# Side-chain swaps in a nanobody against a RelE/ParE family toxin

The target is a type II toxin-antitoxin system RelE/ParE family toxin from Pseudomonadota.

Target sequence: MPTKKPIIWMGSSRSDLTKMPEAVKKDFGGALHGAQEGRSPEQAKALKGKVKGAVQLSEDDDGDTYRAVYTTELNDIVYVLHCFQKKSKSGISTPRIDVDLIERRLKDARMLHKQRRKAKR

Starting nanobody, numbered sequentially: QVQLQESGGGLVQPGGSLRLSCAASGLSISTNYMSWYRQAPGKERELVATTGPFDIDTQYADSVKGRFTISRDNAKNTVSLQMNSLKPEDTAVYYCNLEYFYYGGFRNYWGQGTQVTVSS

Co-folded model of the target and the binder:
């Protein structure tokens, strides 16, 4: 029957997620579990531009916004790229430092995915 | 019931080799991170090697790079640690670890450990 996709945690994304409030971790955990089963979580938004191919989860807790970014386009693996808290002073856009990190880790995930296919067997 | 059973530990001379094996039951290793940790007397347990699903994201502690190799055999549901060029500082109890991402968190399963002693 369908197998659950494994998760690969890029960089510090695993430890960054574990530091989030419990309610946020549970919501992101549920959404990531759905992604592992091939579902598109309702709270997921596809990212565009230089980070196209990644999706973003957002969750508010106690006035703060938390985000988890992952990719589903690299078949059979969920790559979690970046988990972070967005301080809401500007409120509108993701800070440039986080966008740059997502872009770098997306490129890294694509490279790992290619290497997996070459090294398989 | 998830169980991990290590084997292959023992006494070896400096410069020697050992191969540790970890047999898993109750869960498949194929889609999970598998790791080896070690704990020397009086020290904290430390990561030695880890490998992700399909051998992606394989990493080693700096102290063992080039000497130790982690590998998995999904068909036998086992993970192994080949240890070459052993040094007295490698003396420790070695533990197999399976990290399972479960809805909202991480579960870690541990073996009972296998003793490796490198003695001149």
């Amino acid at each position: 029957m369908p197998t659950k996709k494994p998760i690969i945690w890029m960089g510090s994304s695993r430890s960054d997620l574990t530091k989030m409030p419990e309610a946020v971790k549970k919501d992101f955990g549920g959404a990531l579990h759905g992604a592992q089963e091939g579902r598109s979580p309702e709270q997921a938004k596809a990212l565009k531009g230089k980070v196209k191919g990644a999706v973003q989860l957002s969750e508010d807790d106690d006035g703060d916004t938390y985000r988890a970014v992952y990719t589903t386009e690299l078949n059979d693996i969920v790559y979690v790229l970046h988990c972070f808290q967005k301080k809401s002073k500007s409120g509108i856009s993701t800070p440039r430092i986080d966008v740059d990190l997502i872009e770098r880790r997306l490129k890294d995930a694509r490279m790992l995915h290619k290497q997996r296919r070459k090294a398989k067997r | 019931q998830v169980q991990l059973q290590e084997s292959g530990g023992g006494l070896v001379q400096p410069g020697g080799s050992l191969r540790l094996s970890c047999a898993a039951s109750g869960l498949s290793i194929s889609t999970n991170y598998m790791s080896w940790y070690r704990q020397a007397p009086g020290k904290e347990r430390e990561l030695v090697a880890t490998t992700g699903p399909f051998d992606i994201d394989t990493q080693y502690a700096d102290s063992v790079k080039g000497r130790f190799t982690i590998s998995r055999d999904n068909a036998k549901n086992t993970v192994s640690l080949q240890m070459n060029s052993l040094k007295p500082e490698d003396t420790a109890v070695y533990y197999c670890n399976l990290e399972y991402f479960y809805y909202g968190g991480f579960r870690n399963y541990w073996g009972q450990g296998t003793q490796v002693t490198v003695s001149s």

All structures and binding outcomes here are computed predictions, not measurements.

## T31Y/F106L

The binder's T31, in CDR1, rests on target P6, and its F106, in CDR3, lies against target W9, R14 and T18. Is T31Y/F106L expected to bind worse than the starting design?

Result: Yes, predicted binding is worse, and the starting design stays. The candidate has no reliable pose, so the cause is uncertain, though tyrosine may be too bulky at position 31.

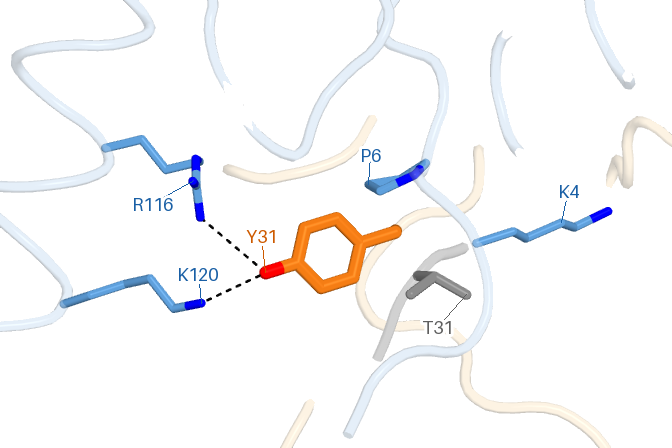
T31Y, with the old side chain in gray, the new one in orange, and target K4, P6, R116 and K120 in blue. Each close-up shows one of several predicted models, with close polar atoms joined by dashes; a bond that most other predictions lack is treated as absent in the text.

## P53K/D57E

In the binder's CDR2, P53 sits against target P6 and I8, while D57 grazes target I8 and W9. Does P53K/D57E leave predicted binding increased, decreased or unchanged?

Result: Decreased, and the pair is dropped. No dependable pose emerges. A charged lysine may suit this nonpolar patch poorly, but the swaps are not tested apart.

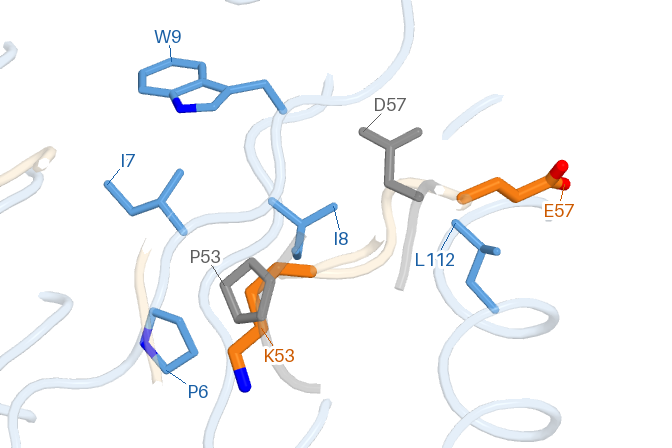
P53K/D57E laid onto the earlier pose, with target P6, I7, I8, W9 and L112.

## E99Q/F106D

Binder E99 forms a salt bridge with target R14, which the binder's F106 also touches. Does E99Q/F106D bring stronger binding?

Result: No, modelled binding weakens, and neither swap is kept. The pose is uncertain. Neutralizing the salt bridge's acid and replacing a hydrophobic ring with a charge could each be costly.

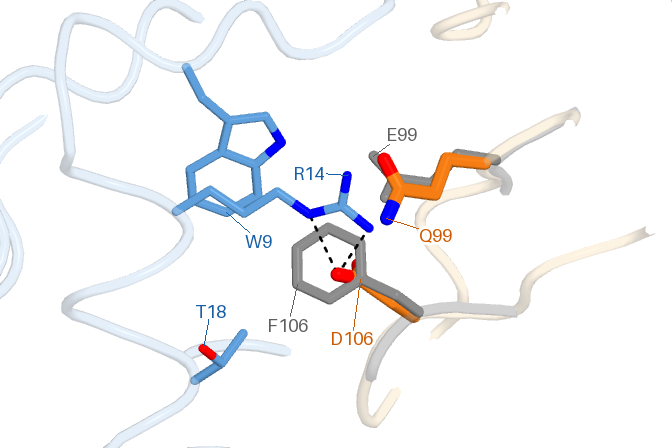
E99Q/F106D with target W9, R14 and T18.

## T31A/Y103F

Binder T31 contacts target P6, and Y103 in CDR3 lies on target G30 and H33. What would happen if T31A/Y103F were introduced?

Result: Little change in binding is predicted, so the starting design stays. Alanine and phenylalanine keep the same contacts, suggesting that neither original hydroxyl matters much in this pose.

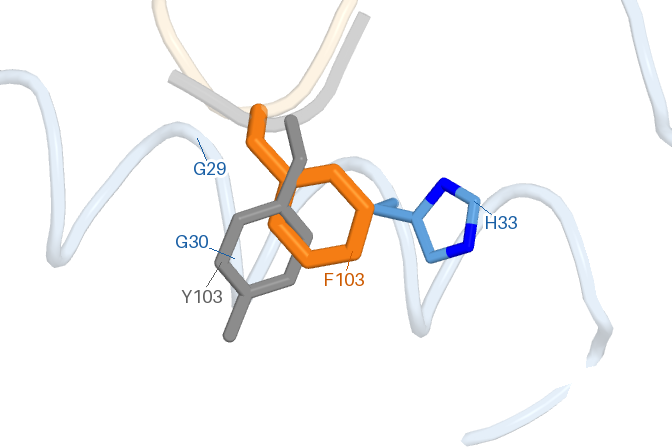
Y103F with target G29, G30 and H33.

## F54Y/F106L

The binder's F54, in CDR2, nestles among target P6, I77 and R116, while its F106 covers target W9, R14 and T18. Does F54Y/F106L improve recognition?

Result: No, predicted recognition is about the same, and the pair is set aside. Tyrosine keeps the ring's contacts, but leucine only brushes target T18, and binder Y103 leaves target G30. Since F106L is tolerated here, T31Y becomes the likelier culprit in the first candidate.

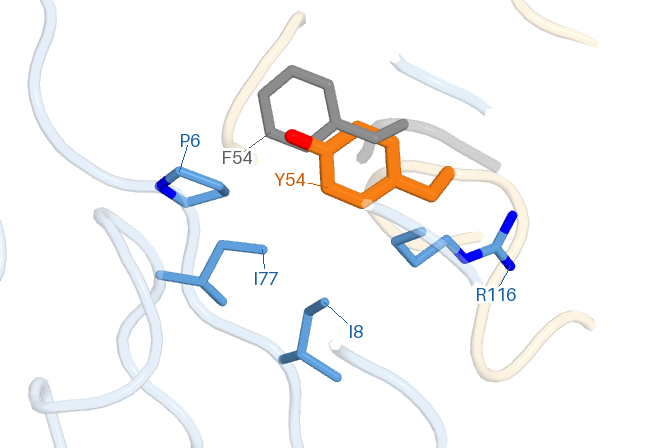
F54Y with target P6, I8, I77 and R116.

## Y33I/Y103T

Binder Y33, in CDR1, lies along the target strand at I8 and W9 and hydrogen-bonds to the W9 backbone. Binder Y103 meets target G30 and H33. Would I regret ordering Y33I/Y103T?

Result: Probably, as predicted binding gets worse, and the pair is discarded. No trustworthy pose is found. Isoleucine cannot supply the tyrosine's hydrogen bond, though losing either ring could also matter.

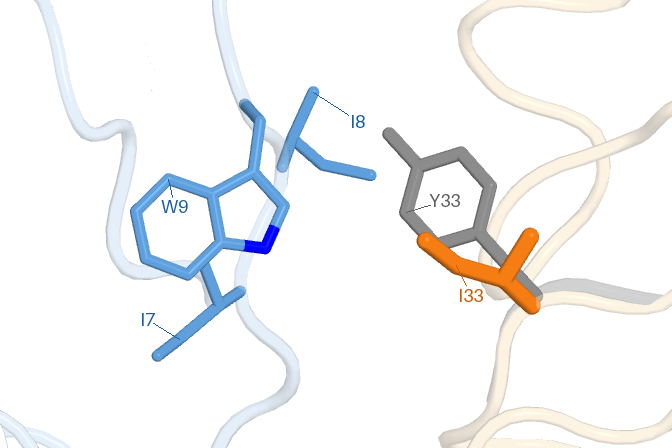
Y33I laid onto the earlier pose, with target I7, I8 and W9.

## F54L/F101T

Binder F54 touches target P6, I77 and R116, and F101 in CDR3 presses on target I7, W9, G29 and L32. Is F54L/F101T a worse binder than the starting design?

Result: No, it is predicted to bind better and becomes the best design so far. The pose shifts. Binder T101 hydrogen-bonds to target K4 and Q36, makes backbone hydrogen bonds with K4 and H33, and rests on H33. Binder L54 leans on target R116, binder F106 trades target R14 and T18 for K25 and G29, and binder Y103 leaves target G30. The new polar network plausibly drives the gain, although neither swap is isolated here.

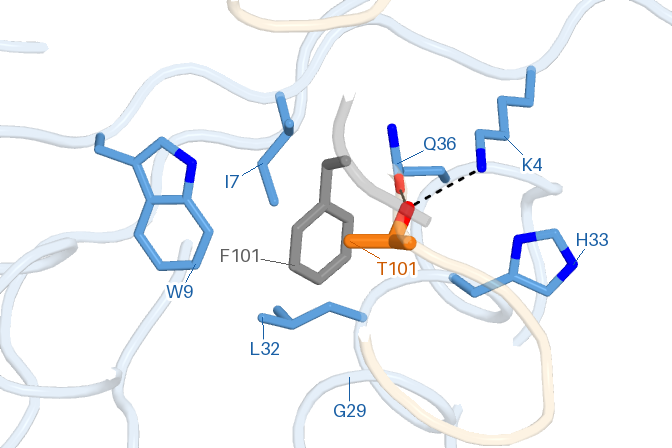
F101T with target K4, I7, W9, G29, L32, H33 and Q36.

## G104I

Binder G104, in CDR3, only skims K26 on a target helix. Does G104I bring stronger binding than the best design so far?

Result: No, computed binding weakens, and glycine stays. Isoleucine makes only glancing contact with target K26 and G30. The contacts do not explain the loss, but the loop may need glycine's backbone freedom.

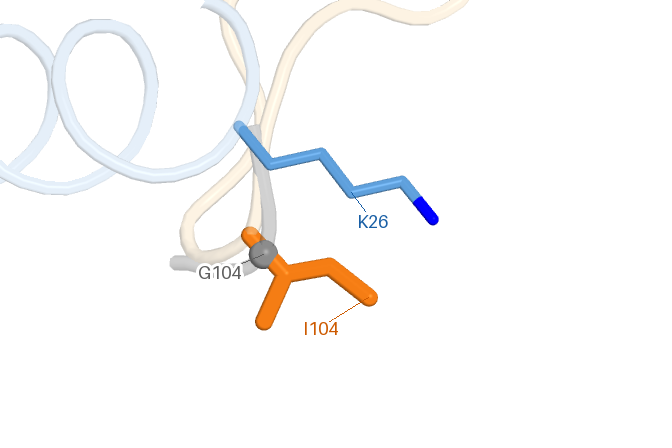
G104I with target K26.

## I56V

In the current pose, binder I56 in CDR2 sits against target I8 and L112. What would happen to binding with I56V?

Result: It is predicted to improve greatly, and the swap is carried forward. Valine touches target I8 and R116, and binder L54 gains a backbone hydrogen bond with R116, while binder P53 loses target I8. Trimming the side chain may let the loop settle more comfortably against the target helix.

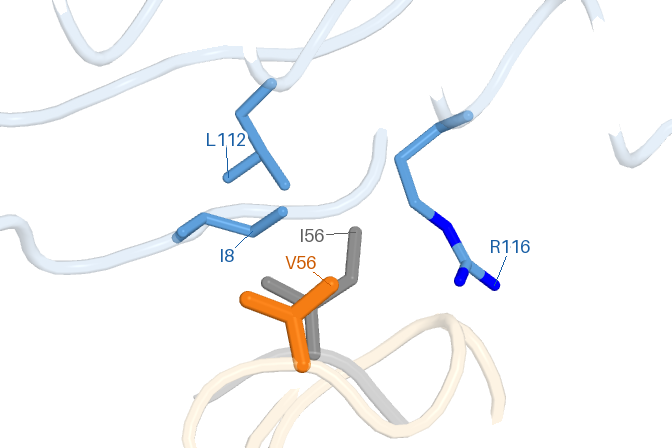
I56V with target I8, L112 and R116.

## L54R/Y102Q

Binder L54 now contacts target I77 as well as R116, and Y102 in CDR3 grazes target G29, G30 and H33. Does L54R/Y102Q improve recognition?

Result: No, predicted recognition is far worse, and both swaps are dropped. Arginine keeps the backbone hydrogen bond and forms a salt bridge with target D76, but lies near the target's positive R116 and K120. Glutamine stays peripheral. Binder T101 loses a hydrogen bond to target K4, and binder F106 loses target G29. Charge repulsion may outweigh the new salt bridge.

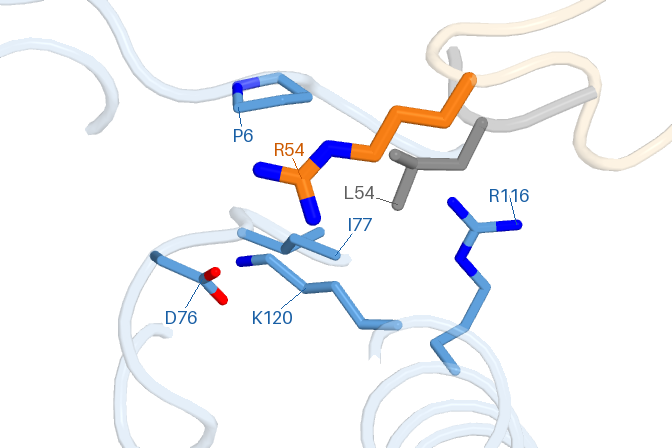
L54R with target P6, D76, I77, R116 and K120.

## L54F

Binder L54 lies against target I77 and R116, with a backbone hydrogen bond to the latter. Would I regret ordering L54F, which restores the original ring?

Result: Not really, as predicted binding is about the same, and leucine stays. The hydrogen bond goes, but the ring reaches target P6 and binder V56 gains target L112, perhaps an even trade. This points to F101T as the source of the earlier paired gain.

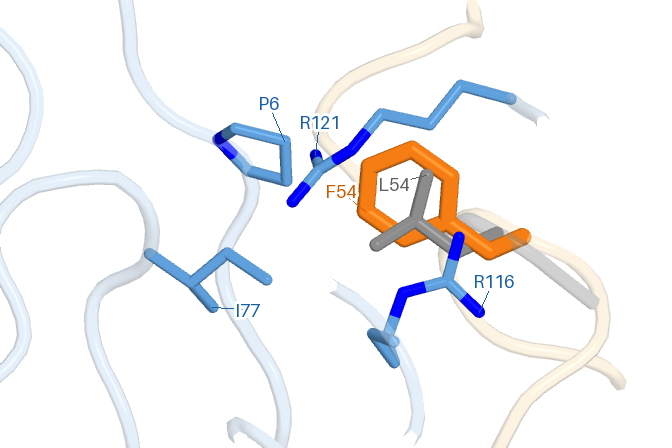
L54F with target P6, I77, R116 and R121.

## T31F/T101F

Binder T31 now lies along target K4, K5 and P6 and pairs backbone to backbone with I7. Binder T101 hydrogen-bonds with target K4, H33 and Q36. Is T31F/T101F a worse binder than the best design so far?

Result: Yes, it is predicted to bind far worse and is rejected. With no reliable pose, the causes can only be inferred: a ring may crowd position 31, and position 101 loses its hydrogen-bonding hydroxyl.

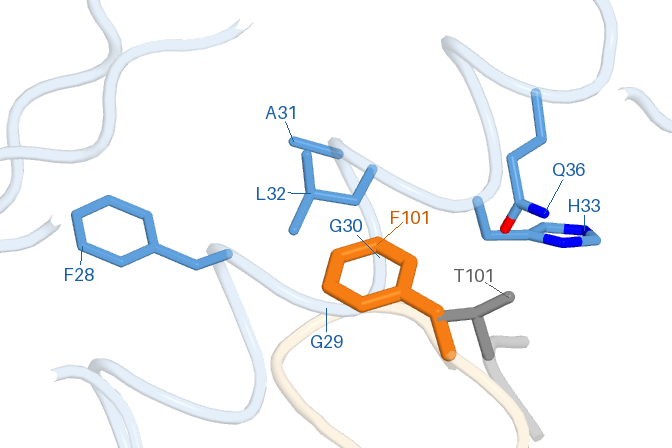
T101F laid onto the earlier pose, with target residues including G29, L32, H33 and Q36.

## Y102W/F106Y

Binder Y102 lightly touches target G29, G30 and H33, while binder F106 sits among target W9, L17, K25 and G29. Is predicted binding increased, decreased or unchanged by Y102W/F106Y?

Result: Decreased, so neither is kept. Tryptophan remains marginal, while tyrosine touches target L17, T18 and K25, leaving W9 and G29. Binder T50 gains a hydrogen bond to target R14. At target K4, binder Y100 exchanges packing for a hydrogen bond and binder T101 loses one. The added hydroxyl may displace the ring at 106, though the tryptophan could contribute.

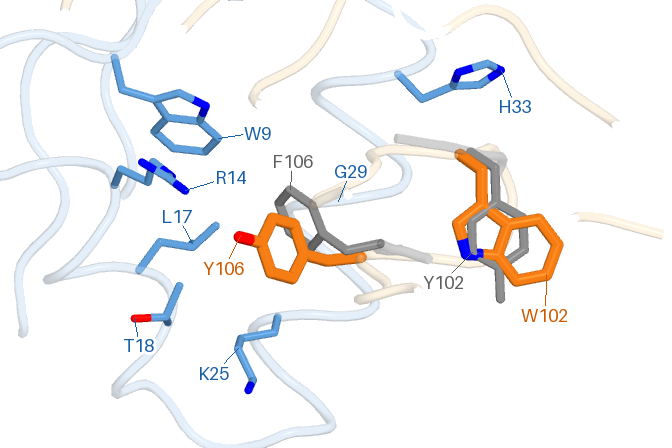
Y102W/F106Y with target W9, R14, L17, T18, K25, G29 and H33.

## L54F/Y100E

Binder L54 contacts target I77 and R116, and Y100 in CDR3 rests against K4 in a target loop. Does L54F/Y100E bring stronger binding?

Result: Yes, stronger binding is predicted, and both swaps are carried forward. Glutamate forms a salt bridge with target K4, and phenylalanine contacts target P6, I77 and R116. Binder P53 regains target I8, binder V56 trades target R116 for L112, and binder T31 leaves target K4. Because L54F alone changes little, the new charge pair is the likely cause.

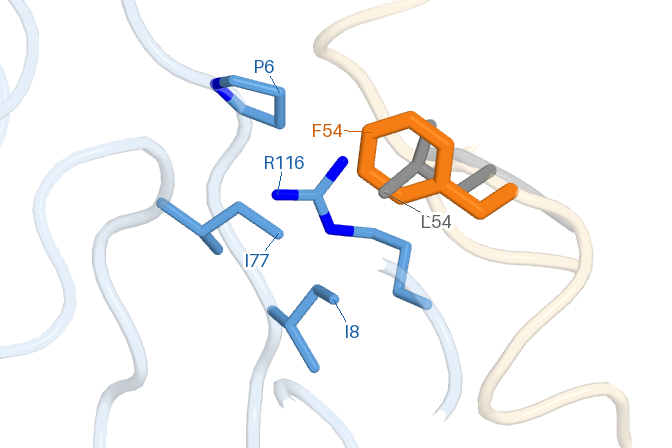
L54F with target P6, I8, I77 and R116.

## F106E

Binder F106 now lies against target W9, R14, L17 and G29. What would happen if F106E were introduced?

Result: Binding is predicted to weaken sharply, and phenylalanine stays. The candidate cannot be placed with confidence. Despite the target's nearby R14, this patch seems to need a hydrophobic partner, which also fits the earlier loss with E99Q/F106D.

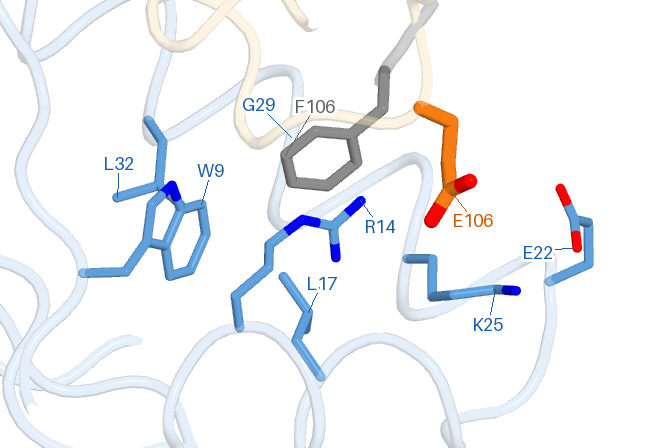
F106E laid onto the earlier pose, with target residues including W9, R14, L17, E22 and G29.

## S28T/S30R

In the binder's CDR1, S28 has no lasting target contact and S30 just brushes target P6. Does S28T/S30R improve recognition?

Result: No, modelled recognition is essentially unaffected, and the serines stay. Threonine finds no steady partner and arginine only grazes target K4 and P6, so both probably lie too far out to matter.

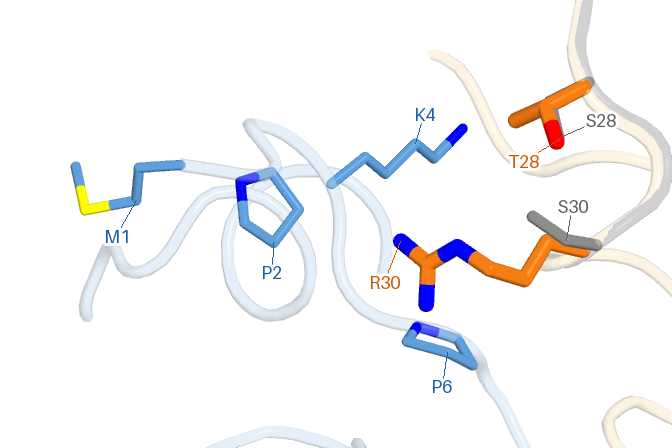
S28T/S30R with target M1, P2, K4 and P6.

## S30R

Binder S30 sits at the rim, in faint contact with target P6. Would I regret ordering S30R alone?

Result: Not really, as expected binding hardly changes, though the swap is not adopted. Arginine skims target T3, K4 and P6 and probably remains mostly in solvent.

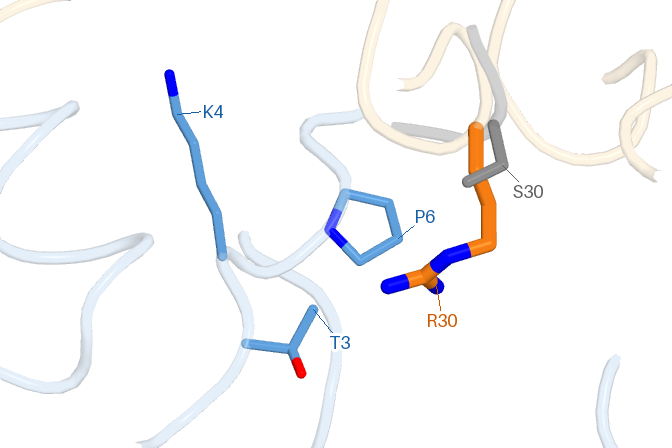
S30R with target T3, K4 and P6.

## N108E

Binder N108, in CDR3, makes no persistent contact with the target. Does N108E make a worse binder than the best design so far?

Result: No, it is predicted to bind about the same, and asparagine stays. Binder F106 picks up target K25, but the glutamate finds no stable partner, which likely explains why its charge adds little.

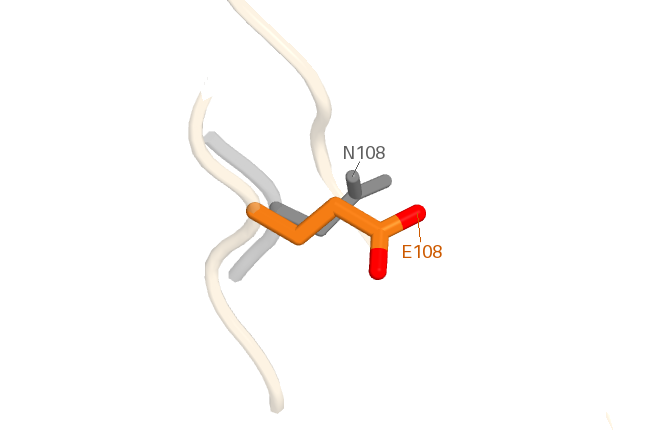
N108E, with no target residue close enough to be drawn.

## The design carrying I56V/Y100E/F101T

The overall best design comes from the L54F/Y100E candidate and has this sequence: QVQLQESGGGLVQPGGSLRLSCAASGLSISTNYMSWYRQAPGKERELVATTGPFDVDTQYADSVKGRFTISRDNAKNTVSLQMNSLKPEDTAVYYCNLEETYYGGFRNYWGQGTQVTVSS

With position 54 back to phenylalanine, it differs from the start by I56V/Y100E/F101T. It is predicted to bind far better than the starting design, and its interface is modelled with confidence.

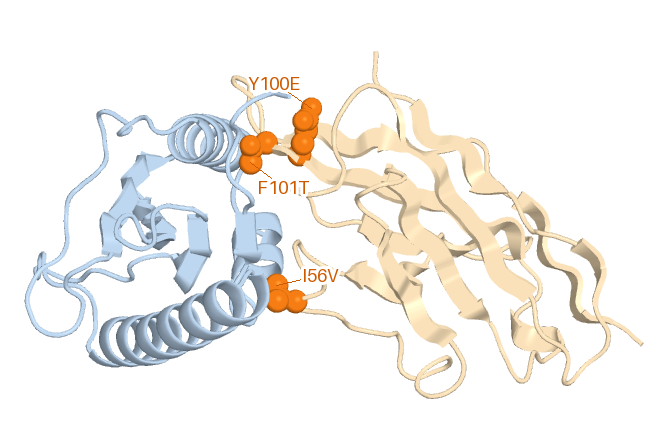
The final complex, with the target in pale blue, the binder in pale orange and the side chains changed by I56V/Y100E/F101T as orange spheres.

## What does this target want from a binder?

The predictions favor close packing along the target's P6 to W9 stretch. The binder supplies a small residue at 31, a tyrosine at 33 that hydrogen-bonds to the target's W9 backbone, and proline at 53. Binder position 54 accepts phenylalanine, leucine or apparently tyrosine against target I77 and R116. At 56, beside target I8, valine is strongly preferred to isoleucine.

In CDR3, they favor polar groups with definite partners: binder E99 with target R14, binder E100 with target K4, and binder T101 with target K4 and Q36. Binder position 106 suits a hydrophobic side chain, with phenylalanine covering target W9 and L17.

They argue most clearly against an acid at binder position 106 and isoleucine in place of G104. Paired swaps also cast doubt on large rings at 31, positive charges at 53 or 54, tyrosine at 106, and the loss of binder Y33, E99 or T101. The swaps tried at the peripheral positions 28, 30 and 108 offer no predicted benefit.